# Side-chain changes in a minibinder against a Bacteroidota anti-sigma factor antagonist

The starting design was a helical minibinder of 90 residues, modelled with its first two helices lying against an anti-sigma factor antagonist from Bacteroidota.

Target sequence: MQIEQLPNGEKEHLRLSLRGELDALTAPKLYEEISRLVQERPGLQKITLHCRDLVYLSSAGAGILLMCMDNFAPKGITLELAEVQPEVYNILDLLGLTKLMSVSHA

Starting design: MEEEERRRRRRRRLRRRIKRTREAFLKLAKRDLKQIEGDPEKYRRFIDFVYSFIDFLRASDDDDDDDDAILSFVQPFADIADAAYARAAA

A model of the two together, with the target as the first chain:
Amino acid sequence: MQIEQLPNGEKEHLRLSLRGELDALTAPKLYEEISRLVQERPGLQKITLHCRDLVYLSSAGAGILLMCMDNFAPKGITLELAEVQPEVYNILDLLGLTKLMSVSHA
Amino acid sequence: MEEEERRRRRRRRLRRRIKRTREAFLKLAKRDLKQIEGDPEKYRRFIDFVYSFIDFLRASDDDDDDDDAILSFVQPFADIADAAYARAAA
Repeated sequence: MQIEQLPNGEKEHLRLSLRGELDALTAPKLYEEISRLVQERPGLQKITLHCRDLVYLSSAGAGILLMCMDNFAPKGITLELAEVQPEVYNILDLLGLTKLMSVSHA
Repeated sequence: MEEEERRRRRRRRLRRRIKRTREAFLKLAKRDLKQIEGDPEKYRRFIDFVYSFIDFLRASDDDDDDDDAILSFVQPFADIADAAYARAAA
């Protein structure tokens, strides 16, 4: 639902805070926002999604994460998820995403 | 050449992973569909996602020997979308 860009000291590292639910309603917004930021930031190497306040992940949300990863890997951009709550982590693990990208616990 | 082959290997590995988790993905999708059954906007967004995801799964090599596996994977998603659409239209 809410996506906020977090300040940091590095231009090569984009940090986003995700709050609420990542589902079919919100997933397109996440994809559009990340894609726009990637186009605006040549030299970007890493995107971290801070998921401390992300309380729900649907199949559409998981699918968008896969699409983001596949779209950004050819550009040399690493996608990772940080501070993931147990319920969301379990879904990511069940779908094998924890083996495809860096996912850390809350 | 090495980078292009590395990209092809990554895509193949990703596809195999998705294929192995297909049943988990379908169970999750069916759960999600039930939760949005009475919400036309969420339903429409879910259908849009399903078609985009099918396109994503198909967007790759022309000579992939796993075409039948990909079609088998996407058909249940298409069936879910068709059923949900019929329900919303009623």

Along binder helix 1, I18, T21, A24, F25 and L28 covered a largely hydrophobic surface that included target L66, I91, L94 and L95. At one end, binder R11 formed a salt bridge with target D70; at the other, binder R31, D32 and Q35 hydrogen-bonded to target Y56. From helix 2, F49, F53 and F56 followed the target helix between S59 and D70.

All structures and binding outcomes here were computational estimates, and none was measured.

## Trial 1: R11F and F53L

Changing R11F and F53L together lowered predicted affinity relative to the starting design. Binder R11 had paired with target D70, and F53 had rested against target G63 and L66. The variant could not be placed reliably, but losing the charge pair or shrinking the hydrophobic side chain could each have contributed.

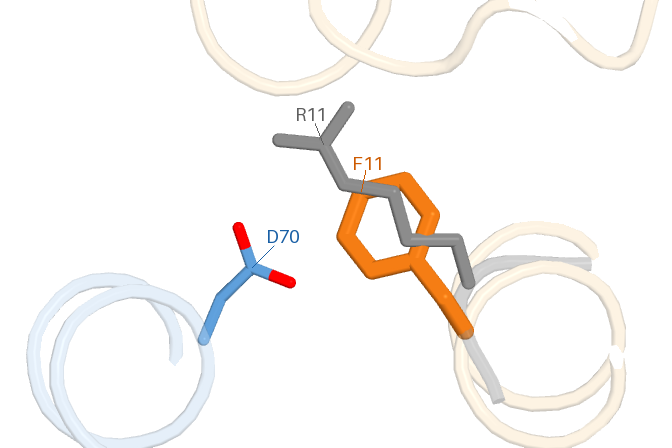
R11F near target D70, overlaid on the earlier pose, with the old side chain gray, the new one orange and target residues blue. In every panel, a dashed line is a polar contact in that particular model; the description keeps to bonds found in a majority of the models.

## Trial 2: L14F, F25N, D32T and S52A

The combination of L14F, F25N, D32T and S52A was predicted to weaken binding, and gave no dependable pose. Binder F25 had covered target S59, A62, L66 and L95, a mostly nonpolar patch that probably suited asparagine poorly. Threonine may also have failed to reproduce the hydrogen bonds from binder D32 to target Y56 and S59.

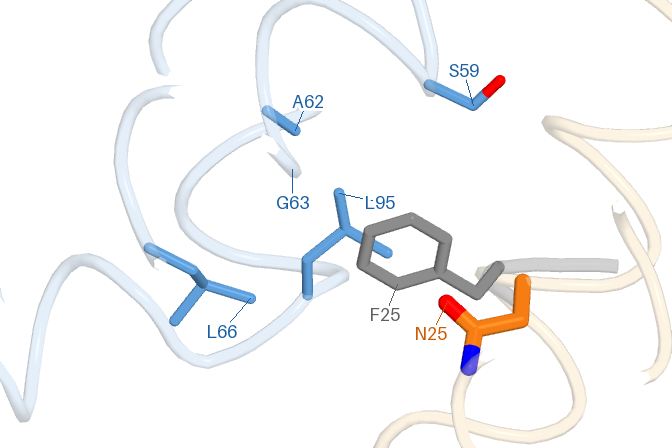
F25N overlaid on the earlier pose, with target S59, A62, L66 and L95.

## Trial 3: A24H, R31M, D32N and F49T

A predicted loss followed A24H, R31M, D32N and F49T. Methionine could not supply binder R31's hydrogen bond to target Y56, and threonine lacked the ring that F49 had laid over target S59, A60 and G63. With the variant's placement uncertain, neither explanation could be confirmed.

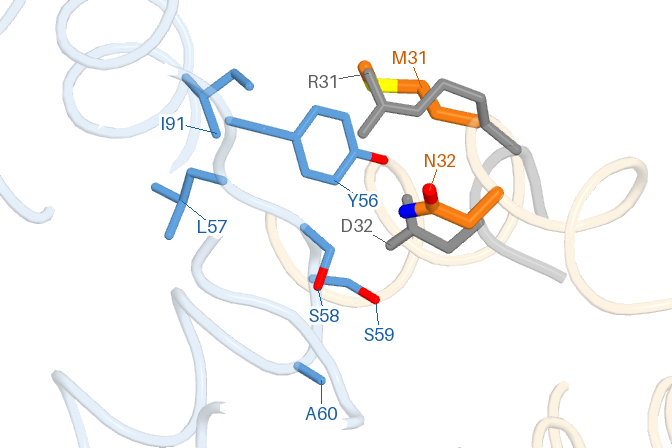
D32N and R31M overlaid on the earlier pose, near target Y56, S58 and S59.

## Trial 4: R17F and T21N

With R17F and T21N, predicted affinity increased, and both changes were carried forward. Binder R17 had touched target G96, K99 and L100, placing its positive charge near that of K99. F17 instead contacted target L66, L95, G96, L97 and L100, while N21 kept threonine's contact with target L95. Replacing a repelled charge with a ring among leucines plausibly helped, although neither change was tested alone.

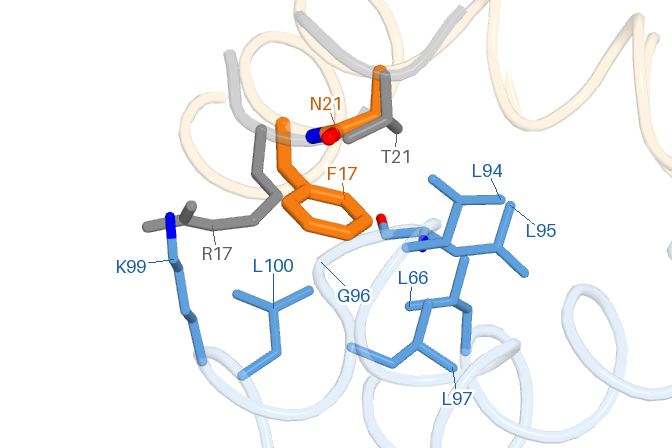
R17F and T21N with target L66, L95, G96, L97, K99 and L100.

## Trial 5: R11I, F25Y, A29I and F53M

Predicted affinity was much lower with R11I, F25Y, A29I and F53M than for the best design so far. No reliable complex emerged. Isoleucine could not keep binder R11's salt bridge to target D70, and tyrosine may have brought a hydroxyl among target L66, L95 and L97, where F25 had sat.

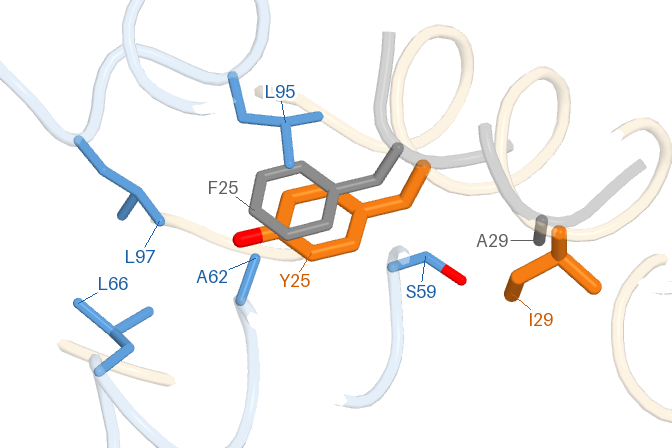
F25Y and A29I beside target S59, A62, L66, L95 and L97.

## Trial 6: F56V

The single change F56V was predicted to weaken binding greatly. The binder's ring had lain against target M67 and D70, and the variant had no trustworthy pose. Valine, which is short and less favorable in helices, may have failed to reach this surface or unsettled helix 2.

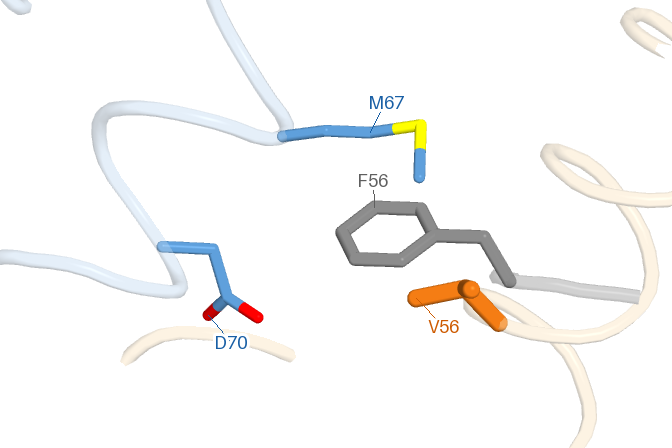
F56V beside target M67 and D70.

## Trial 7: F46I

On its own, F46I produced a large predicted loss. Binder F46 had only grazed target A24 and S59, so its contacts did not explain the result, and the variant's position was unresolved. The ring may have supported the binder's own packing beneath the interface.

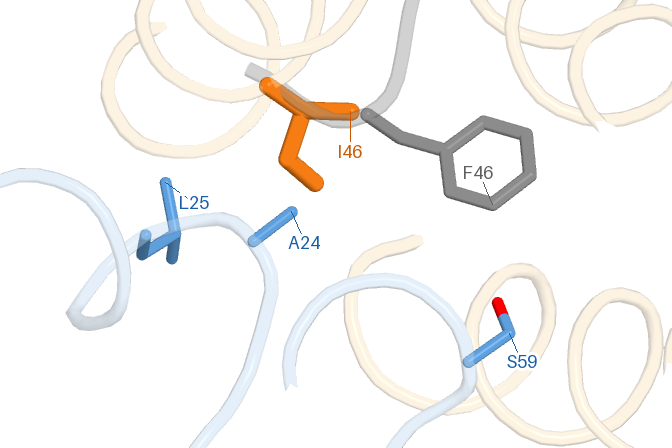
F46I near target A24, L25 and S59.

## Trial 8: A24Y, R31N, D32N and F49N

After A24Y, R31N, D32N and F49N, predicted affinity decreased sharply, with no credible bound arrangement. Binder A24 had touched target L94, R31 and D32 had hydrogen-bonded around target Y56, and F49 had covered target A60 and G63. Crowding, altered hydrogen bonds and lost nonpolar contact were all possible causes.

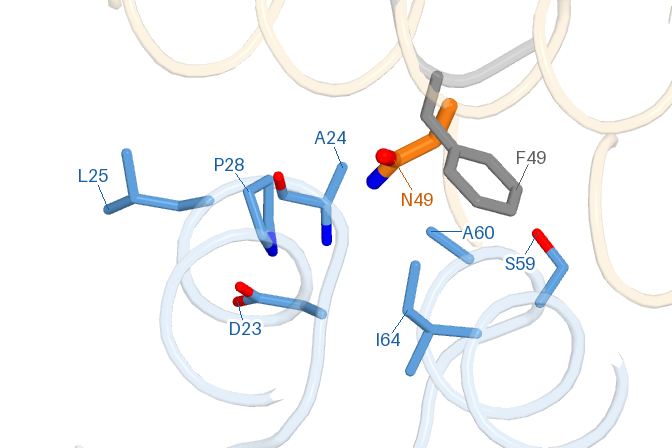
F49N overlaid on the earlier pose, with target A24, L25, S59, A60 and I64.

## Trial 9: L14K and A24K

Introducing L14K and A24K made predicted affinity far lower. Binder L14 and A24 had met target L66 and L94, respectively. Although the new contacts could not be established, lysine would be costly to bury against leucines, which offer its charge no partner.

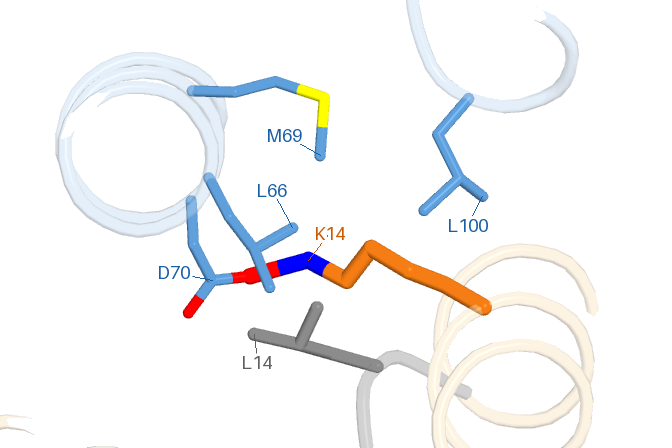
L14K near target L66, M69, D70 and L100.

## Trial 10: L14I, F17S, D32Y and F56N

Together, L14I, F17S, D32Y and F56N brought a large predicted loss and left the pose undetermined. Small polar residues replaced the binder rings that had met the target's leucine patch and M67, probably reducing hydrophobic burial. Tyrosine was also unlikely to preserve binder D32's hydrogen bonds to target S59.

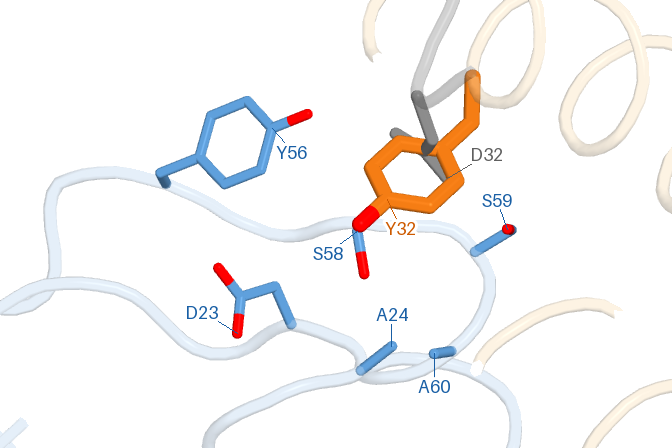
D32Y overlaid on the earlier pose, near target Y56, S58 and S59.

## Trial 11: R22E

The single change R22E was predicted to strengthen binding greatly and was retained. Neither residue at this helix 1 position contacted the target consistently. Elsewhere, binder F53 gained contact with target L66, while R11 and Q35 lost packing against target D70 and Y56. These shifts did not readily explain the gain; glutamate may have eased repulsion within the arginine-rich helix.

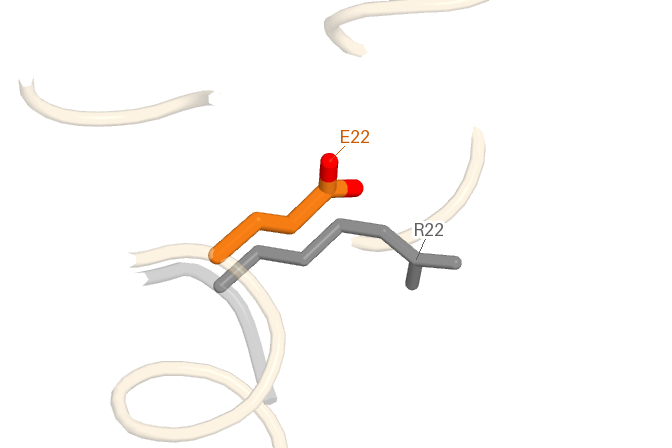
R22E on the binder, with no target residue near enough to be drawn.

## Trial 12: F25W, K42R, R45A and V50L

Predicted affinity was higher with F25W, K42R, R45A and V50L, making this the best design so far. Binder F25 had by then contacted only target L95. W25 reached target A62, G63, L66, L95 and L97 and hydrogen-bonded to the L95 backbone, as its broad ring and NH group allow.

Binder R42 added a salt bridge to target D23, A45 retained contact with target A24 and L25, and L50 made no stable target contact. Both the tryptophan and the charge pair were plausible contributors.

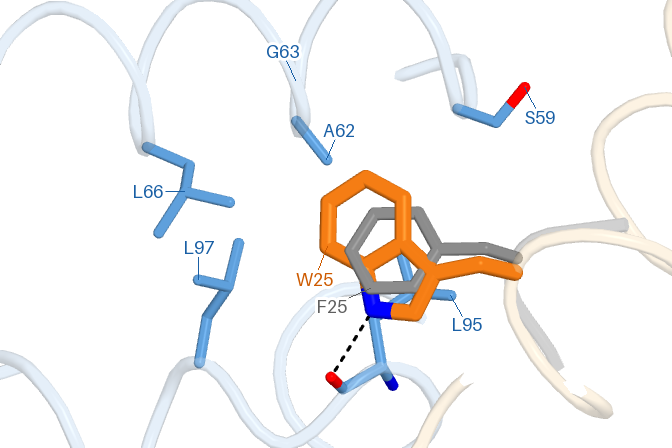
F25W among target A62, G63, L66, L95 and L97.

## Trial 13: R10W, F17Q, A24L and F46Q

The changes R10W, F17Q, A24L and F46Q decreased predicted affinity substantially, and the pose shifted. Binder W10 exchanged a salt bridge with target D70 for a hydrogen bond and broader packing. However, Q17 kept only target L100, losing L66, G96 and L97, and Q46 touched target D23 and A24 instead of A24 and A60. New peripheral contacts apparently could not offset thinner hydrophobic packing at the centre.

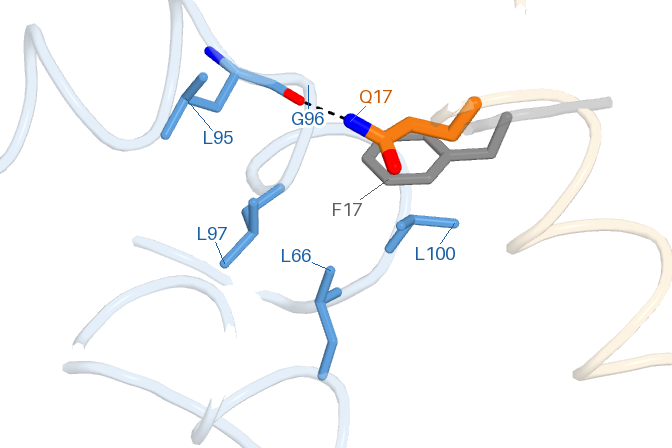
F17Q with target L66, L95, G96, L97 and L100.

## Trial 14: A59R and I70V

A predicted gain accompanied A59R and I70V, and both were kept. Binder position 59 lay in a loop and position 70 in helix 3. Neither engaged the target steadily before or after, so the contacts left the gain unexplained.

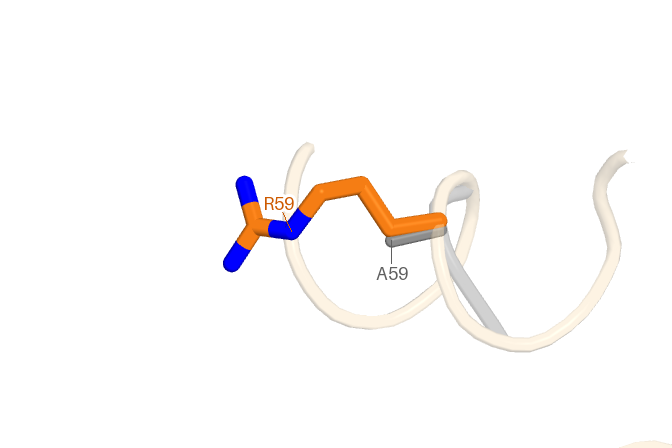
A59R on the binder, with no target residue within drawing distance.

## Trial 15: R42F, A45G, F46Y and F56W

Combining R42F, A45G, F46Y and F56W was predicted to weaken binding markedly. Binder Y46 and W56 gained hydrogen bonds to target S59 and N71, respectively. However, F42 lacked the salt bridge to target D23, and G45 only brushed target A24, where alanine had met both A24 and L25. Those losses, perhaps with glycine loosening helix 2, may have outweighed the new bonds.

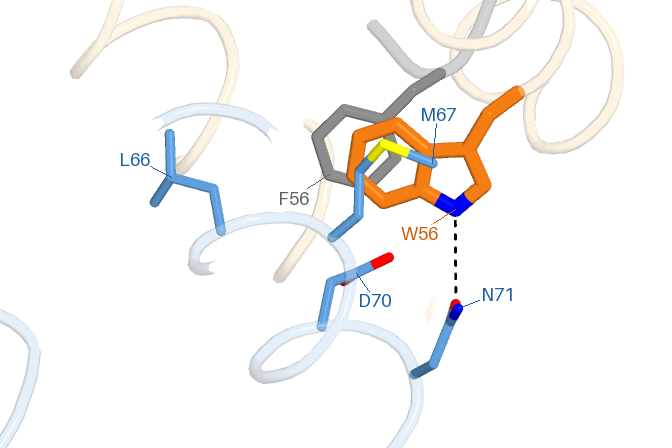
F56W beside target L66, M67, D70 and N71.

## Trial 16: E3A, E4R, I36V and F56H

With E3A, E4R, I36V and F56H, predicted affinity increased, and all were carried forward. Only binder position 56 contacted the target consistently. Histidine gave up target L66 but stayed against M67 and D70, adding a hydrogen bond to D70. Elsewhere, binder R11 regained its salt bridge to target D70, and I18 met target L66. A compact polar ring may have suited this partly charged surface, though the other changes could have acted indirectly.

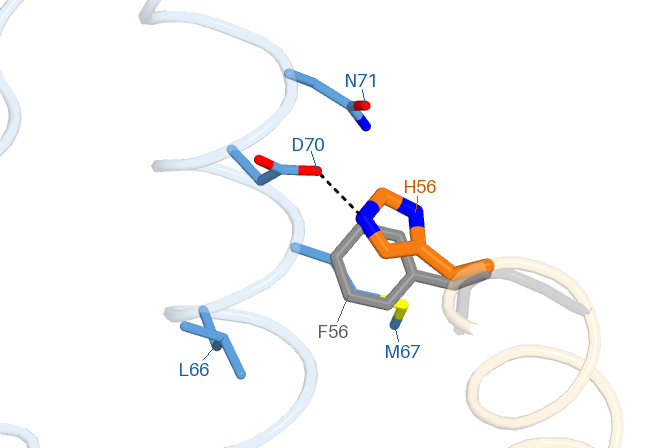
F56H beside target L66, M67, D70 and N71.

## Trial 17: H56F and A81L

Predicted affinity was lower after H56F and A81L. Binder F56 recovered target L66 but lost the hydrogen bond to D70, and binder I18 lost its L66 contact. L81, in helix 3, had no persistent target contact. The reversal supported a preference for histidine at position 56, without excluding an effect of A81L.

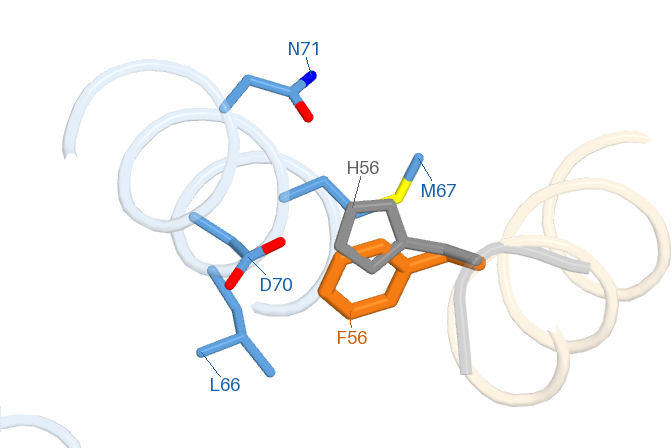
H56F beside target L66, M67, D70 and N71.

## Trial 18: R10E, E41M, F46H and F49K

The set R10E, E41M, F46H and F49K gave a large predicted loss and moved the binder. K49 kept none of phenylalanine's contacts with target S59, A60 and G63, H46 lost target A60, and M41 left target L25. The salt bridge from binder R42 to target D23 also disappeared, suggesting that this end of helix 2 had partly disengaged.

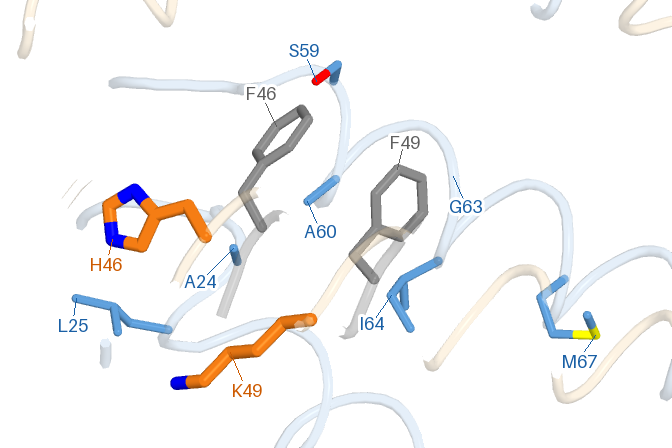
F49K and F46H near target A24, L25, S59, A60 and G63.

## Trial 19: I18V, W25R, D32Y and F53M

Predicted affinity decreased steeply with I18V, W25R, D32Y and F53M, and no convincing complex was obtained. Binder I18, W25 and F53 had all touched target L66. Arginine probably fitted the tryptophan's nonpolar site poorly, while tyrosine may have disrupted the hydrogen bonds to target S59.

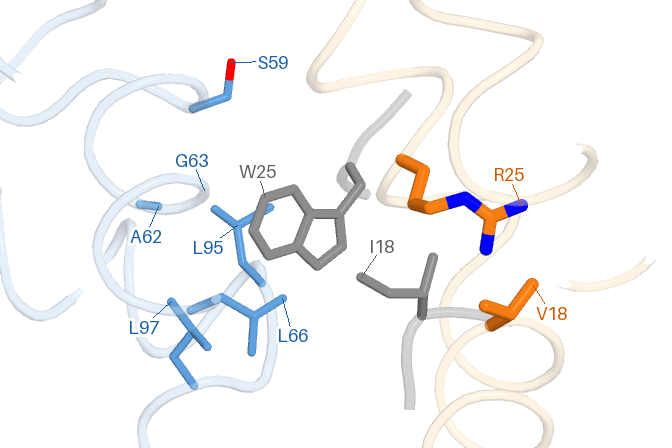
W25R and I18V overlaid on the earlier pose, with target A62, G63, L66, L95 and L97.

## The resulting design

The best design overall came from trial 16, with predicted affinity far higher than at the start. It carried E3A, E4R, R17F, T21N, R22E, F25W, I36V, K42R, R45A, V50L, F56H, A59R and I70V.

Final design: MEARERRRRRRRRLRRFIKRNEEAWLKLAKRDLKQVEGDPERYRAFIDFLYSFIDHLRRSDDDDDDDDAVLSFVQPFADIADAAYARAAA

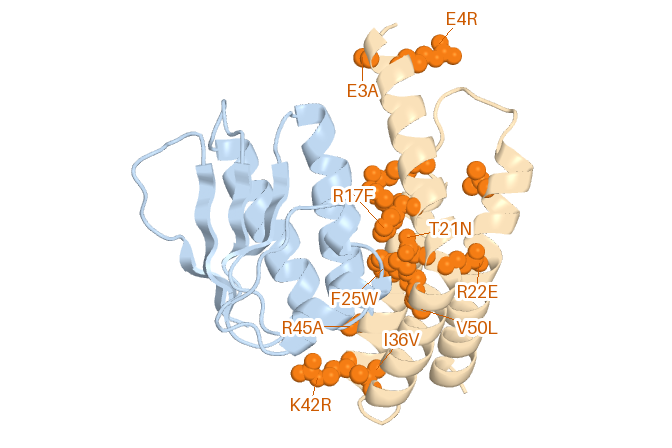
The final complex, with the target pale blue, the binder pale orange and side chains that differ from the start as orange spheres.

## What the predictions favored

The predictions favored a hydrophobic centre over target L66, L95, L97 and L100, supplied by binder F17 and W25 with L14, I18 and L28 alongside. On helix 2, they favored phenylalanines at 46, 49 and 53, around the small target residues A60 and G63. Polar partners bordered this centre: binder D32 with target S59, Q35 with target Y56, R42 with target D23, and R11 and H56 with target D70. Away from the interface, glutamate was strongly preferred to arginine at binder position 22.

The changes to avoid, by these predictions, were branched aliphatic replacements for the rings at binder positions 46 and 56, and charged or nonaromatic polar residues at 17, 25 and 49. Every variant that replaced binder D32 also had lower predicted affinity. Only F46I, F56V and R22E were tested alone, so the other preferences remained inferences from combined changes and modelled contacts.